# Side-chain changes in a minibinder against DinB

The target is the DNA damage-inducible protein DinB from Flavobacteriales.

Target sequence: MNIINHDNYISIYDGIEVVDALQTRIADIKKTLIIVTELEKWDYAYAEEKWTIKEMIQHCIDCERIFSYRAQHIAREDQQILNFFDENAYVVTSNAKDRKPEELIKEWTNLMKATYFQFESFNNEILHKIGKVGDREFSVEKIGYVIAGHSIHHMNVINERYL

Starting binder: QALAIDGDGAGEVLTPQQVKDEAQIKANFDRLKGILERLEKATSDGERQALVAEARQLAADVAEHAKSVDPENKALLEHLYKVIQNVIKRN

Backbone model:
Amino acid sequence: MNIINHDNYISIYDGIEVVDALQTRIADIKKTLIIVTELEKWDYAYAEEKWTIKEMIQHCIDCERIFSYRAQHIAREDQQILNFFDENAYVVTSNAKDRKPEELIKEWTNLMKATYFQFESFNNEILHKIGKVGDREFSVEKIGYVIAGHSIHHMNVINERYL
Amino acid sequence: QALAIDGDGAGEVLTPQQVKDEAQIKANFDRLKGILERLEKATSDGERQALVAEARQLAADVAEHAKSVDPENKALLEHLYKVIQNVIKRN
Repeated sequence: MNIINHDNYISIYDGIEVVDALQTRIADIKKTLIIVTELEKWDYAYAEEKWTIKEMIQHCIDCERIFSYRAQHIAREDQQILNFFDENAYVVTSNAKDRKPEELIKEWTNLMKATYFQFESFNNEILHKIGKVGDREFSVEKIGYVIAGHSIHHMNVINERYL
Repeated sequence: QALAIDGDGAGEVLTPQQVKDEAQIKANFDRLKGILERLEKATSDGERQALVAEARQLAADVAEHAKSVDPENKALLEHLYKVIQNVIKRN
């Protein structure tokens, strides 16, 4: 999933600082993944055409890297074009189904901590810098809220549809 | 601890109460897993409603246990409670 409907991801954090959003989601995500592990649901999909939980977590990992790079790109005032990516093609070409849950958890946890430190390093001037992804504008700060909200969106999907 | 991957700082000894609490938490997960497996195989509305009633009782037991455990386990049980409520809602 690209950042097509960012307003839904952002609205859950109204009145919350971006670094706090990025930090507090980590504990919530870990609790969901503990439950997935205990219920033995990592390989589960509720329909054949839907992602397994492994594939969904791989998608979250891919998005963490890509969105964090977009934030860096804009923060550094890089003038090159940022494009959307094909999230389904990324999952299809991944090895997600053959990965161990503990490897997925470890990779994503370390990435989320790195994203937190990335955004902690941004002062207000940097947070307000504007760049483009495709034909849409984003501030650095807005990307941070999208990272957090997107990750929570997928935890909500897991809790509501997969568990 | 499936998410405790940071390594060597984790030589912590559980108190006897924490051991008992974690055993009960595991039992709660086993109960939910059993309910879910039977819901998948349920063939009648009566059977489904009986399983939903079991899920409601499990949710109540989880909520009660959450009142008396350490903060980390309380947060996990509160999250498990929400998962059980979603199972109830969709069945």

All structures and binding outcomes here are computed predictions, not experimental measurements.

## F29L

Binder Phe29, in helix 1, rests against target Ile35, Glu38 and Leu39. Versus the starting design, which serves as the reference, the F29L variant is probably an equally good binder, and it is not carried forward. Leucine keeps Ile35 and Glu38 but loses Leu39, while binder Lys26 settles against Glu38. An aromatic ring seems dispensable here.

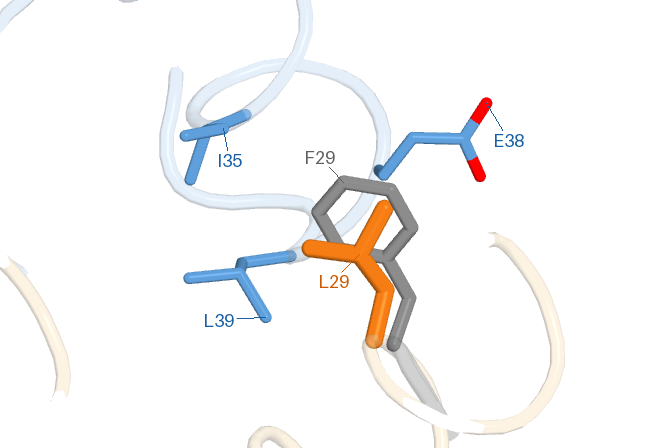
F29L, with the old side chain in gray, the new one in orange, and target Ile35, Glu38 and Leu39 in blue. Each close-up shows one of several predicted models, with close polar atoms joined by dashes; some don't hold up in repeat predictions, and the text doesn't count them.

## L76W

Binder Leu76, in helix 3, lies against target Ile34. Taken on its own, L76W appears to disfavor predicted binding strongly. The variant cannot be placed reliably on the target, so its contacts are unknown. The indole is perhaps too large for the space that leucine fills.

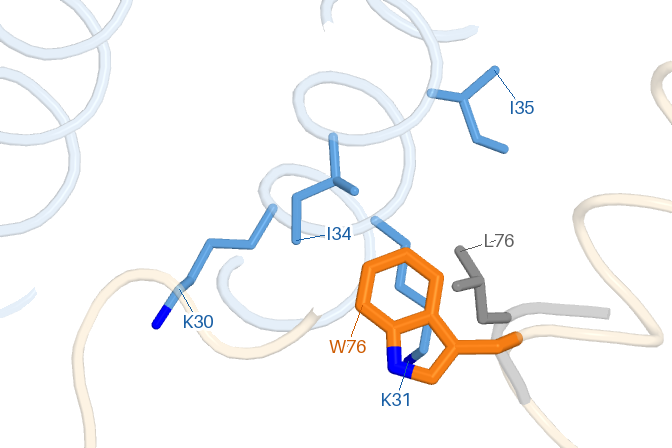
L76W beside target Lys30, Lys31, Ile34 and Ile35.

## A2S

Ala2, in the binder's N-terminal loop, has no lasting contact with the target. A2S, compared with the reference, is predicted to preserve affinity, and the reference stands. Serine finds no partner either, which probably explains the indifference, despite small shifts in contacts elsewhere.

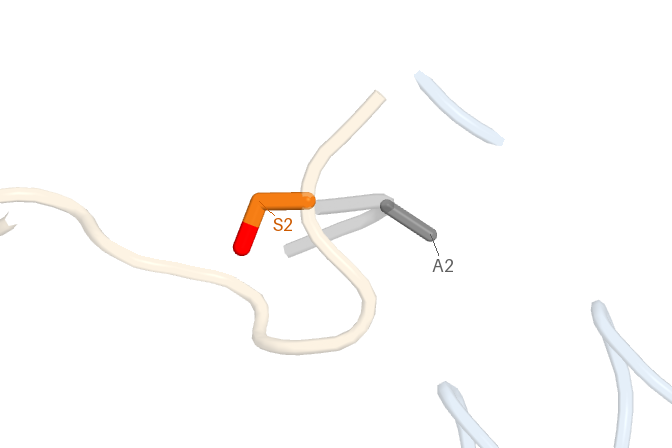
A2S, with the old binder laid onto the new pose and no target residue near enough to draw.

## I5E

Ile5, in the same loop, touches target Lys106. The prediction classes I5E as affinity-enhancing, and this variant becomes the reference. Glu5 gives up the contact and forms no persistent new one, so the contacts do not explain the gain.

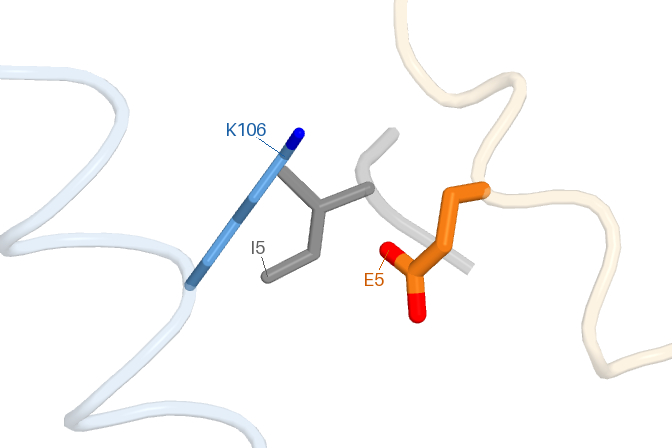
I5E near target Lys106, with the old binder laid onto the new pose.

## H79W

Binder His79, in helix 3, sits against target Lys31, Thr32 and Ile35 and hydrogen-bonds to Thr32 and Asn159. The modelled interface after H79W is plausibly less stable. Tryptophan reaches target Asp28 and keeps Lys31, Ile35 and the bond to Thr32, but loses the packing against Thr32 and the bond to Asn159. The larger ring may fit this stretch of target helix less closely.

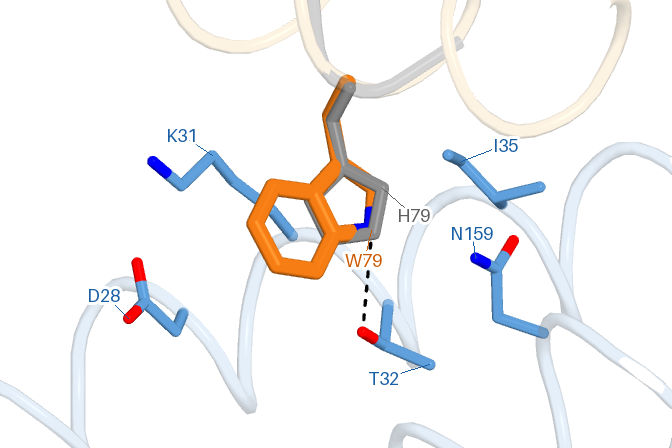
H79W among target Asp28, Lys31, Thr32, Ile35 and Asn159.

## R90M

Binder Arg90, near the end of helix 3, donates a hydrogen bond to the backbone of target Leu163. Versus the reference, the R90M variant is predicted to be the weaker binder. Methionine holds no stable contact. It is long and flexible but cannot donate a side-chain hydrogen bond, which is the likely cost.

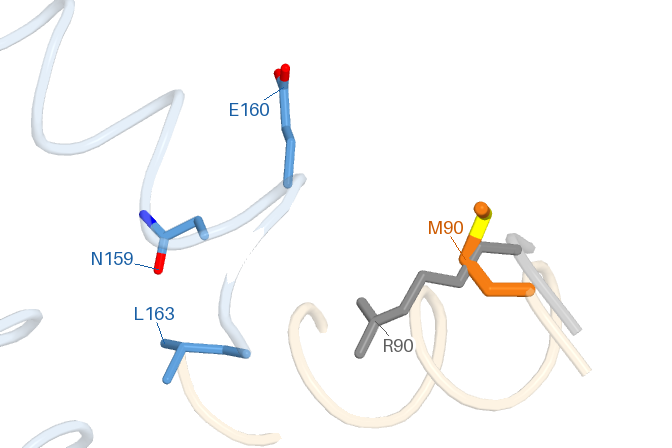
R90M beside target Asn159, Glu160 and Leu163.

## L36A, L80Y and R90V

Binder Leu36, in helix 1, grazes target Leu39, Lys41 and Leu163. In helix 3, Leu80 just reaches target Ile35, and Arg90 bonds to the Leu163 backbone. Taken together, L36A, L80Y and R90V appear to disfavor predicted binding strongly, and no dependable complex emerges. Valine cannot replace the arginine's bond, and the other changes may disturb packing between the binder's helices, but their shares cannot be separated.

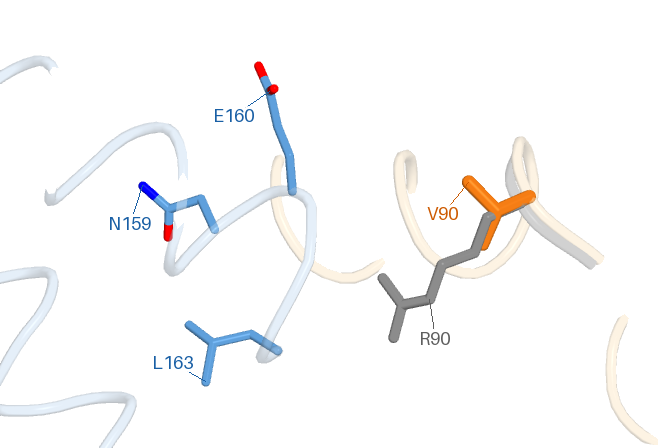
R90V, with the variant laid onto the earlier design's pose beside target Asn159, Glu160 and Leu163.

## F29H

Binder Phe29 covers target Ile35, Glu38 and Leu39. F29H, compared with the reference, is predicted to reduce affinity sharply. The binder's position on the target becomes uncertain. Since leucine is tolerated and a polar ring is not, hydrophobic character probably matters more here than ring shape.

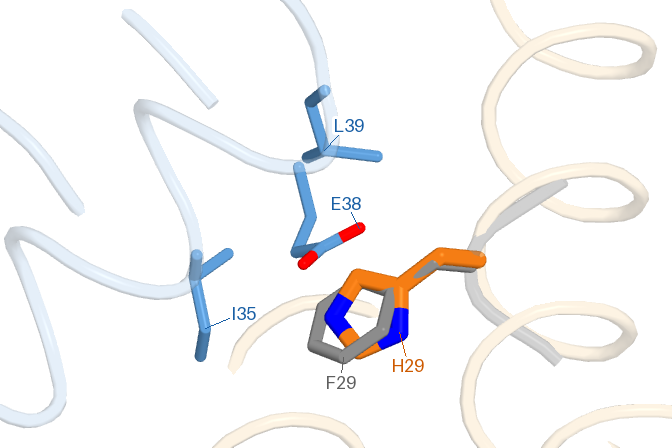
F29H, with the variant laid onto the earlier design's pose against target Ile35, Glu38 and Leu39.

## A2L, E5I and F29L

Binder Ala2 and Glu5 have no regular partners, while Phe29 meets target Ile35, Glu38 and Leu39. The combination of A2L, E5I and F29L is computed to be affinity-enhancing, and all three changes enter the reference.

Leu2 now touches target Glu38, and Leu29 retains the phenylalanine's partners. The restored Ile5 lies against target Leu33, Ile34 and Ile105 instead of Lys106, and binder Asp6 gains a salt bridge to target Lys30. The loop appears to settle onto a hydrophobic patch, which could explain why isoleucine suits this variant although replacing it helped earlier. No single change can take the credit.

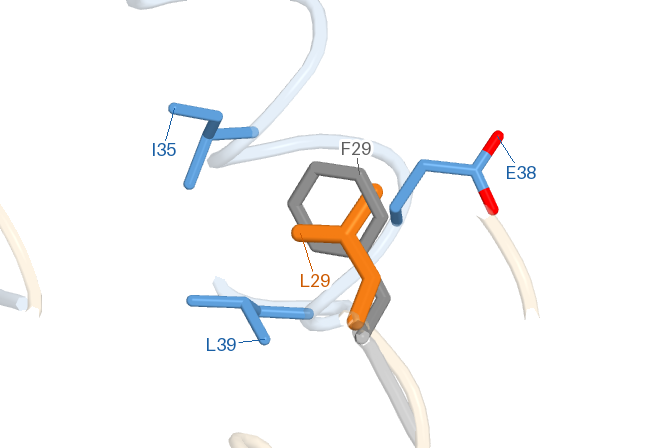
F29L against target Ile35, Glu38 and Leu39.

## L29K, L80M and R90K

Binder Leu29 contacts target Ile35, Glu38 and Leu39, binder Leu80 contacts Ile35, and Arg90 bonds to target Leu163. The modelled interface after L29K, L80M and R90K is plausibly far less stable, with no trustworthy bound arrangement. A charge against Ile35 and Leu39 is a reasonable suspect, in keeping with F29H, but the other changes may contribute.

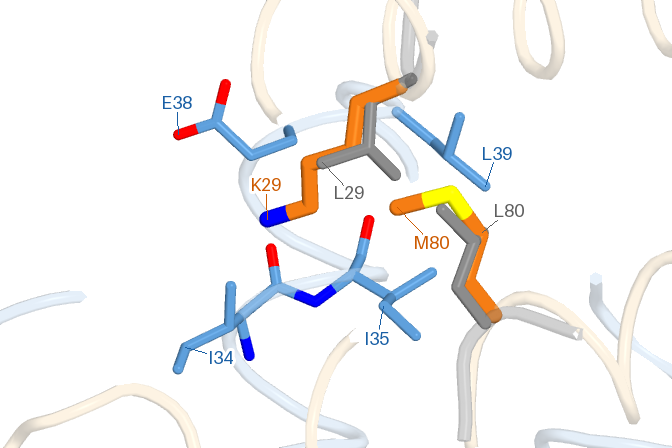
L29K and L80M, with the variant laid onto the earlier design's pose near target Ile34, Ile35, Glu38 and Leu39.

## L76R

Binder Leu76 now nestles among target Lys31, Ile34 and Ile35. Versus the reference, the L76R variant is expected to be much the weaker binder. It has no well-defined docking position. Arginine would bring a positive charge next to a lysine and two isoleucines. Together with L76W, this suggests a site suited to a compact, nonpolar side chain.

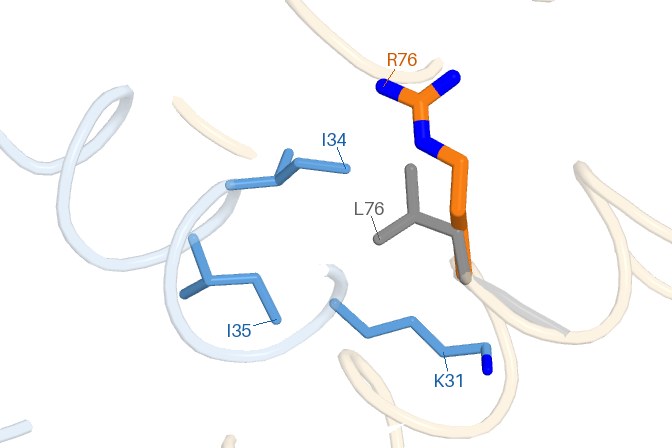
L76R, with the variant laid onto the earlier design's pose among target Lys31, Ile34 and Ile35.

## Q1S

Gln1, at the tip of the binder's loop, makes no sustained contact with the target. Taken on its own, Q1S appears to favor predicted binding, and it joins the reference. Ser1 is equally unengaged, so the contacts offer no reason for the improvement.

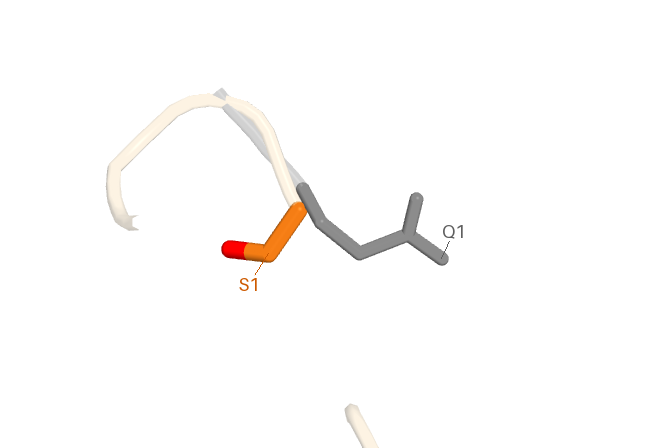
Q1S, with no target residue close enough to draw.

## H79L

Binder His79 still touches target Lys31, Thr32 and Ile35, with hydrogen bonds to Thr32 and Asn159. H79L, compared with the reference, is predicted to enhance affinity and is carried forward.

Leucine keeps the packing without either bond. Elsewhere, binder Asn86 gains a hydrogen bond to the target's Asn159 backbone, and binder Asp6 gains one to target Thr109. Given that tryptophan retains a bond yet fares worse, a close nonpolar fit probably counts for more at position 79 than hydrogen bonding.

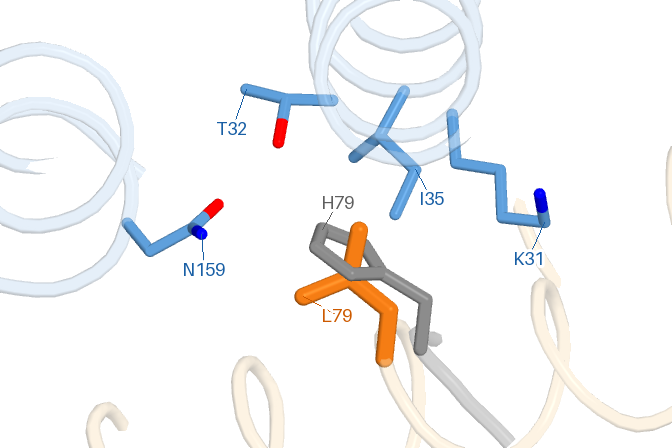
H79L among target Lys31, Thr32, Ile35 and Asn159.

## D6N, L32I and A75L

Binder Asp6 forms a salt bridge with target Lys30 and a hydrogen bond with Thr109. Leu32, in the binder's helix 1, touches target Leu39, and Ala75, in helix 3, touches target Lys31. The prediction marks D6N, L32I and A75L together as strongly affinity-reducing.

Asn6 only brushes target Lys30 and Ile34, Ile32 scarcely reaches Leu39, and Leu75 extends to target Asp28. The salt bridge from binder Asp8 to target Lys113 disappears, although one forms between binder Lys82 and target Glu160. Weaker electrostatic anchoring of the loop is a plausible cause, but none of the changes is tested alone.

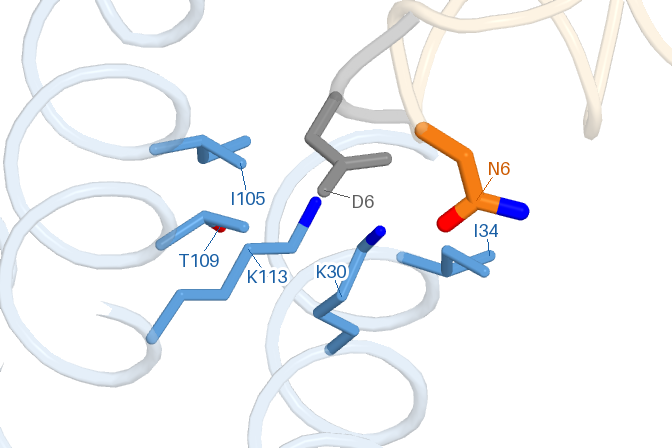
D6N near target Lys30, Ile34, Ile105, Thr109 and Lys113.

## A75Y

Binder Ala75 presents its methyl group to target Lys31. The modelled interface after A75Y is plausibly less stable. Tyrosine keeps Lys31 and adds target Asp28, but the loop's contacts shift. Binder Leu2 leaves target Ile34 and Glu38, and binder Asp6 loses its bond to Thr109. Bulk here may displace the binder enough to outweigh its new contacts, which include a salt bridge from binder Lys26 to Glu38.

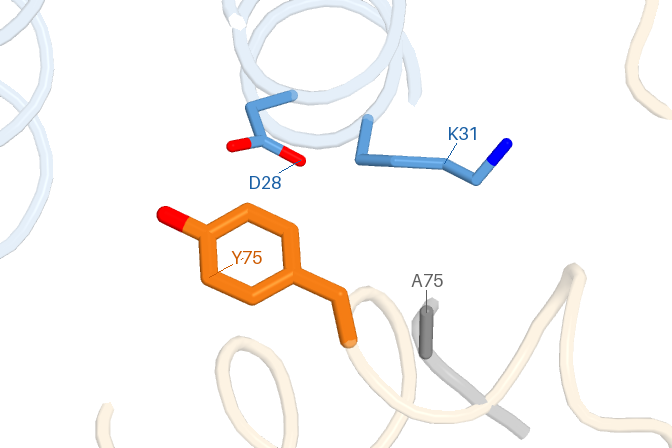
A75Y beside target Asp28 and Lys31.

## R90L

Binder Arg90 retains its hydrogen bond to the backbone of target Leu163. Versus the reference, the R90L variant is predicted to be a far weaker binder. Leu90 finds no stable partner, while binder Leu29 loses target Leu39 and binder Asp6 loses its bond to target Thr109. As with methionine, a nonpolar side chain probably releases this end of helix 3.

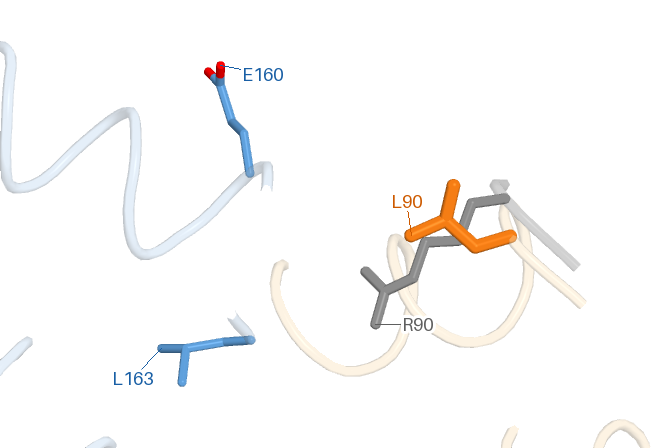
R90L beside target Glu160 and Leu163.

## The design with Q1S, A2L, F29L and H79L

The best design of the series: SLLAIDGDGAGEVLTPQQVKDEAQIKANLDRLKGILERLEKATSDGERQALVAEARQLAADVAEHAKSVDPENKALLELLYKVIQNVIKRN

It differs from the start by Q1S, A2L, F29L and H79L, with position 5 back at isoleucine. It is predicted to bind far better than the starting design, and its interface is modelled with confidence.

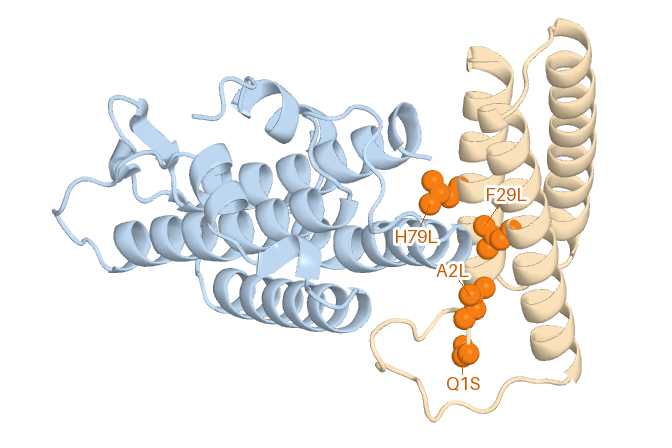
The whole final complex, with the target in pale blue, the binder in pale orange and the side chains that differ from the start as orange spheres.

## What DinB asks of a binder

The predictions favor medium-sized hydrophobic side chains along the target helix from Lys31 to Leu39. Binder Leu29, Leu76 and Leu79 converge on target Ile35, while binder Leu32 covers target Leu39. Position 29 accepts phenylalanine or leucine, and leucine is the best residue tried at 76 and 79.

Around this center, the favored design lays its loop on the target, with Leu2 against target Ile34 and Glu38, and Ile5 against target Lys30, Leu33, Ile34 and Ile105. Binder Asp6, Asp8 and Lys33 pair with target Lys30, Lys113 and Glu40, respectively, though their separate contributions are untested. At position 90, the predictions favor arginine, probably for its hydrogen bond to the backbone of target Leu163. Serine is preferred to glutamine at position 1 for no evident structural reason.

The predictions argue against polar side chains at binder position 29, bulk or positive charge at 76, large aromatic rings at 75 and 79, and nonpolar replacements for Arg90.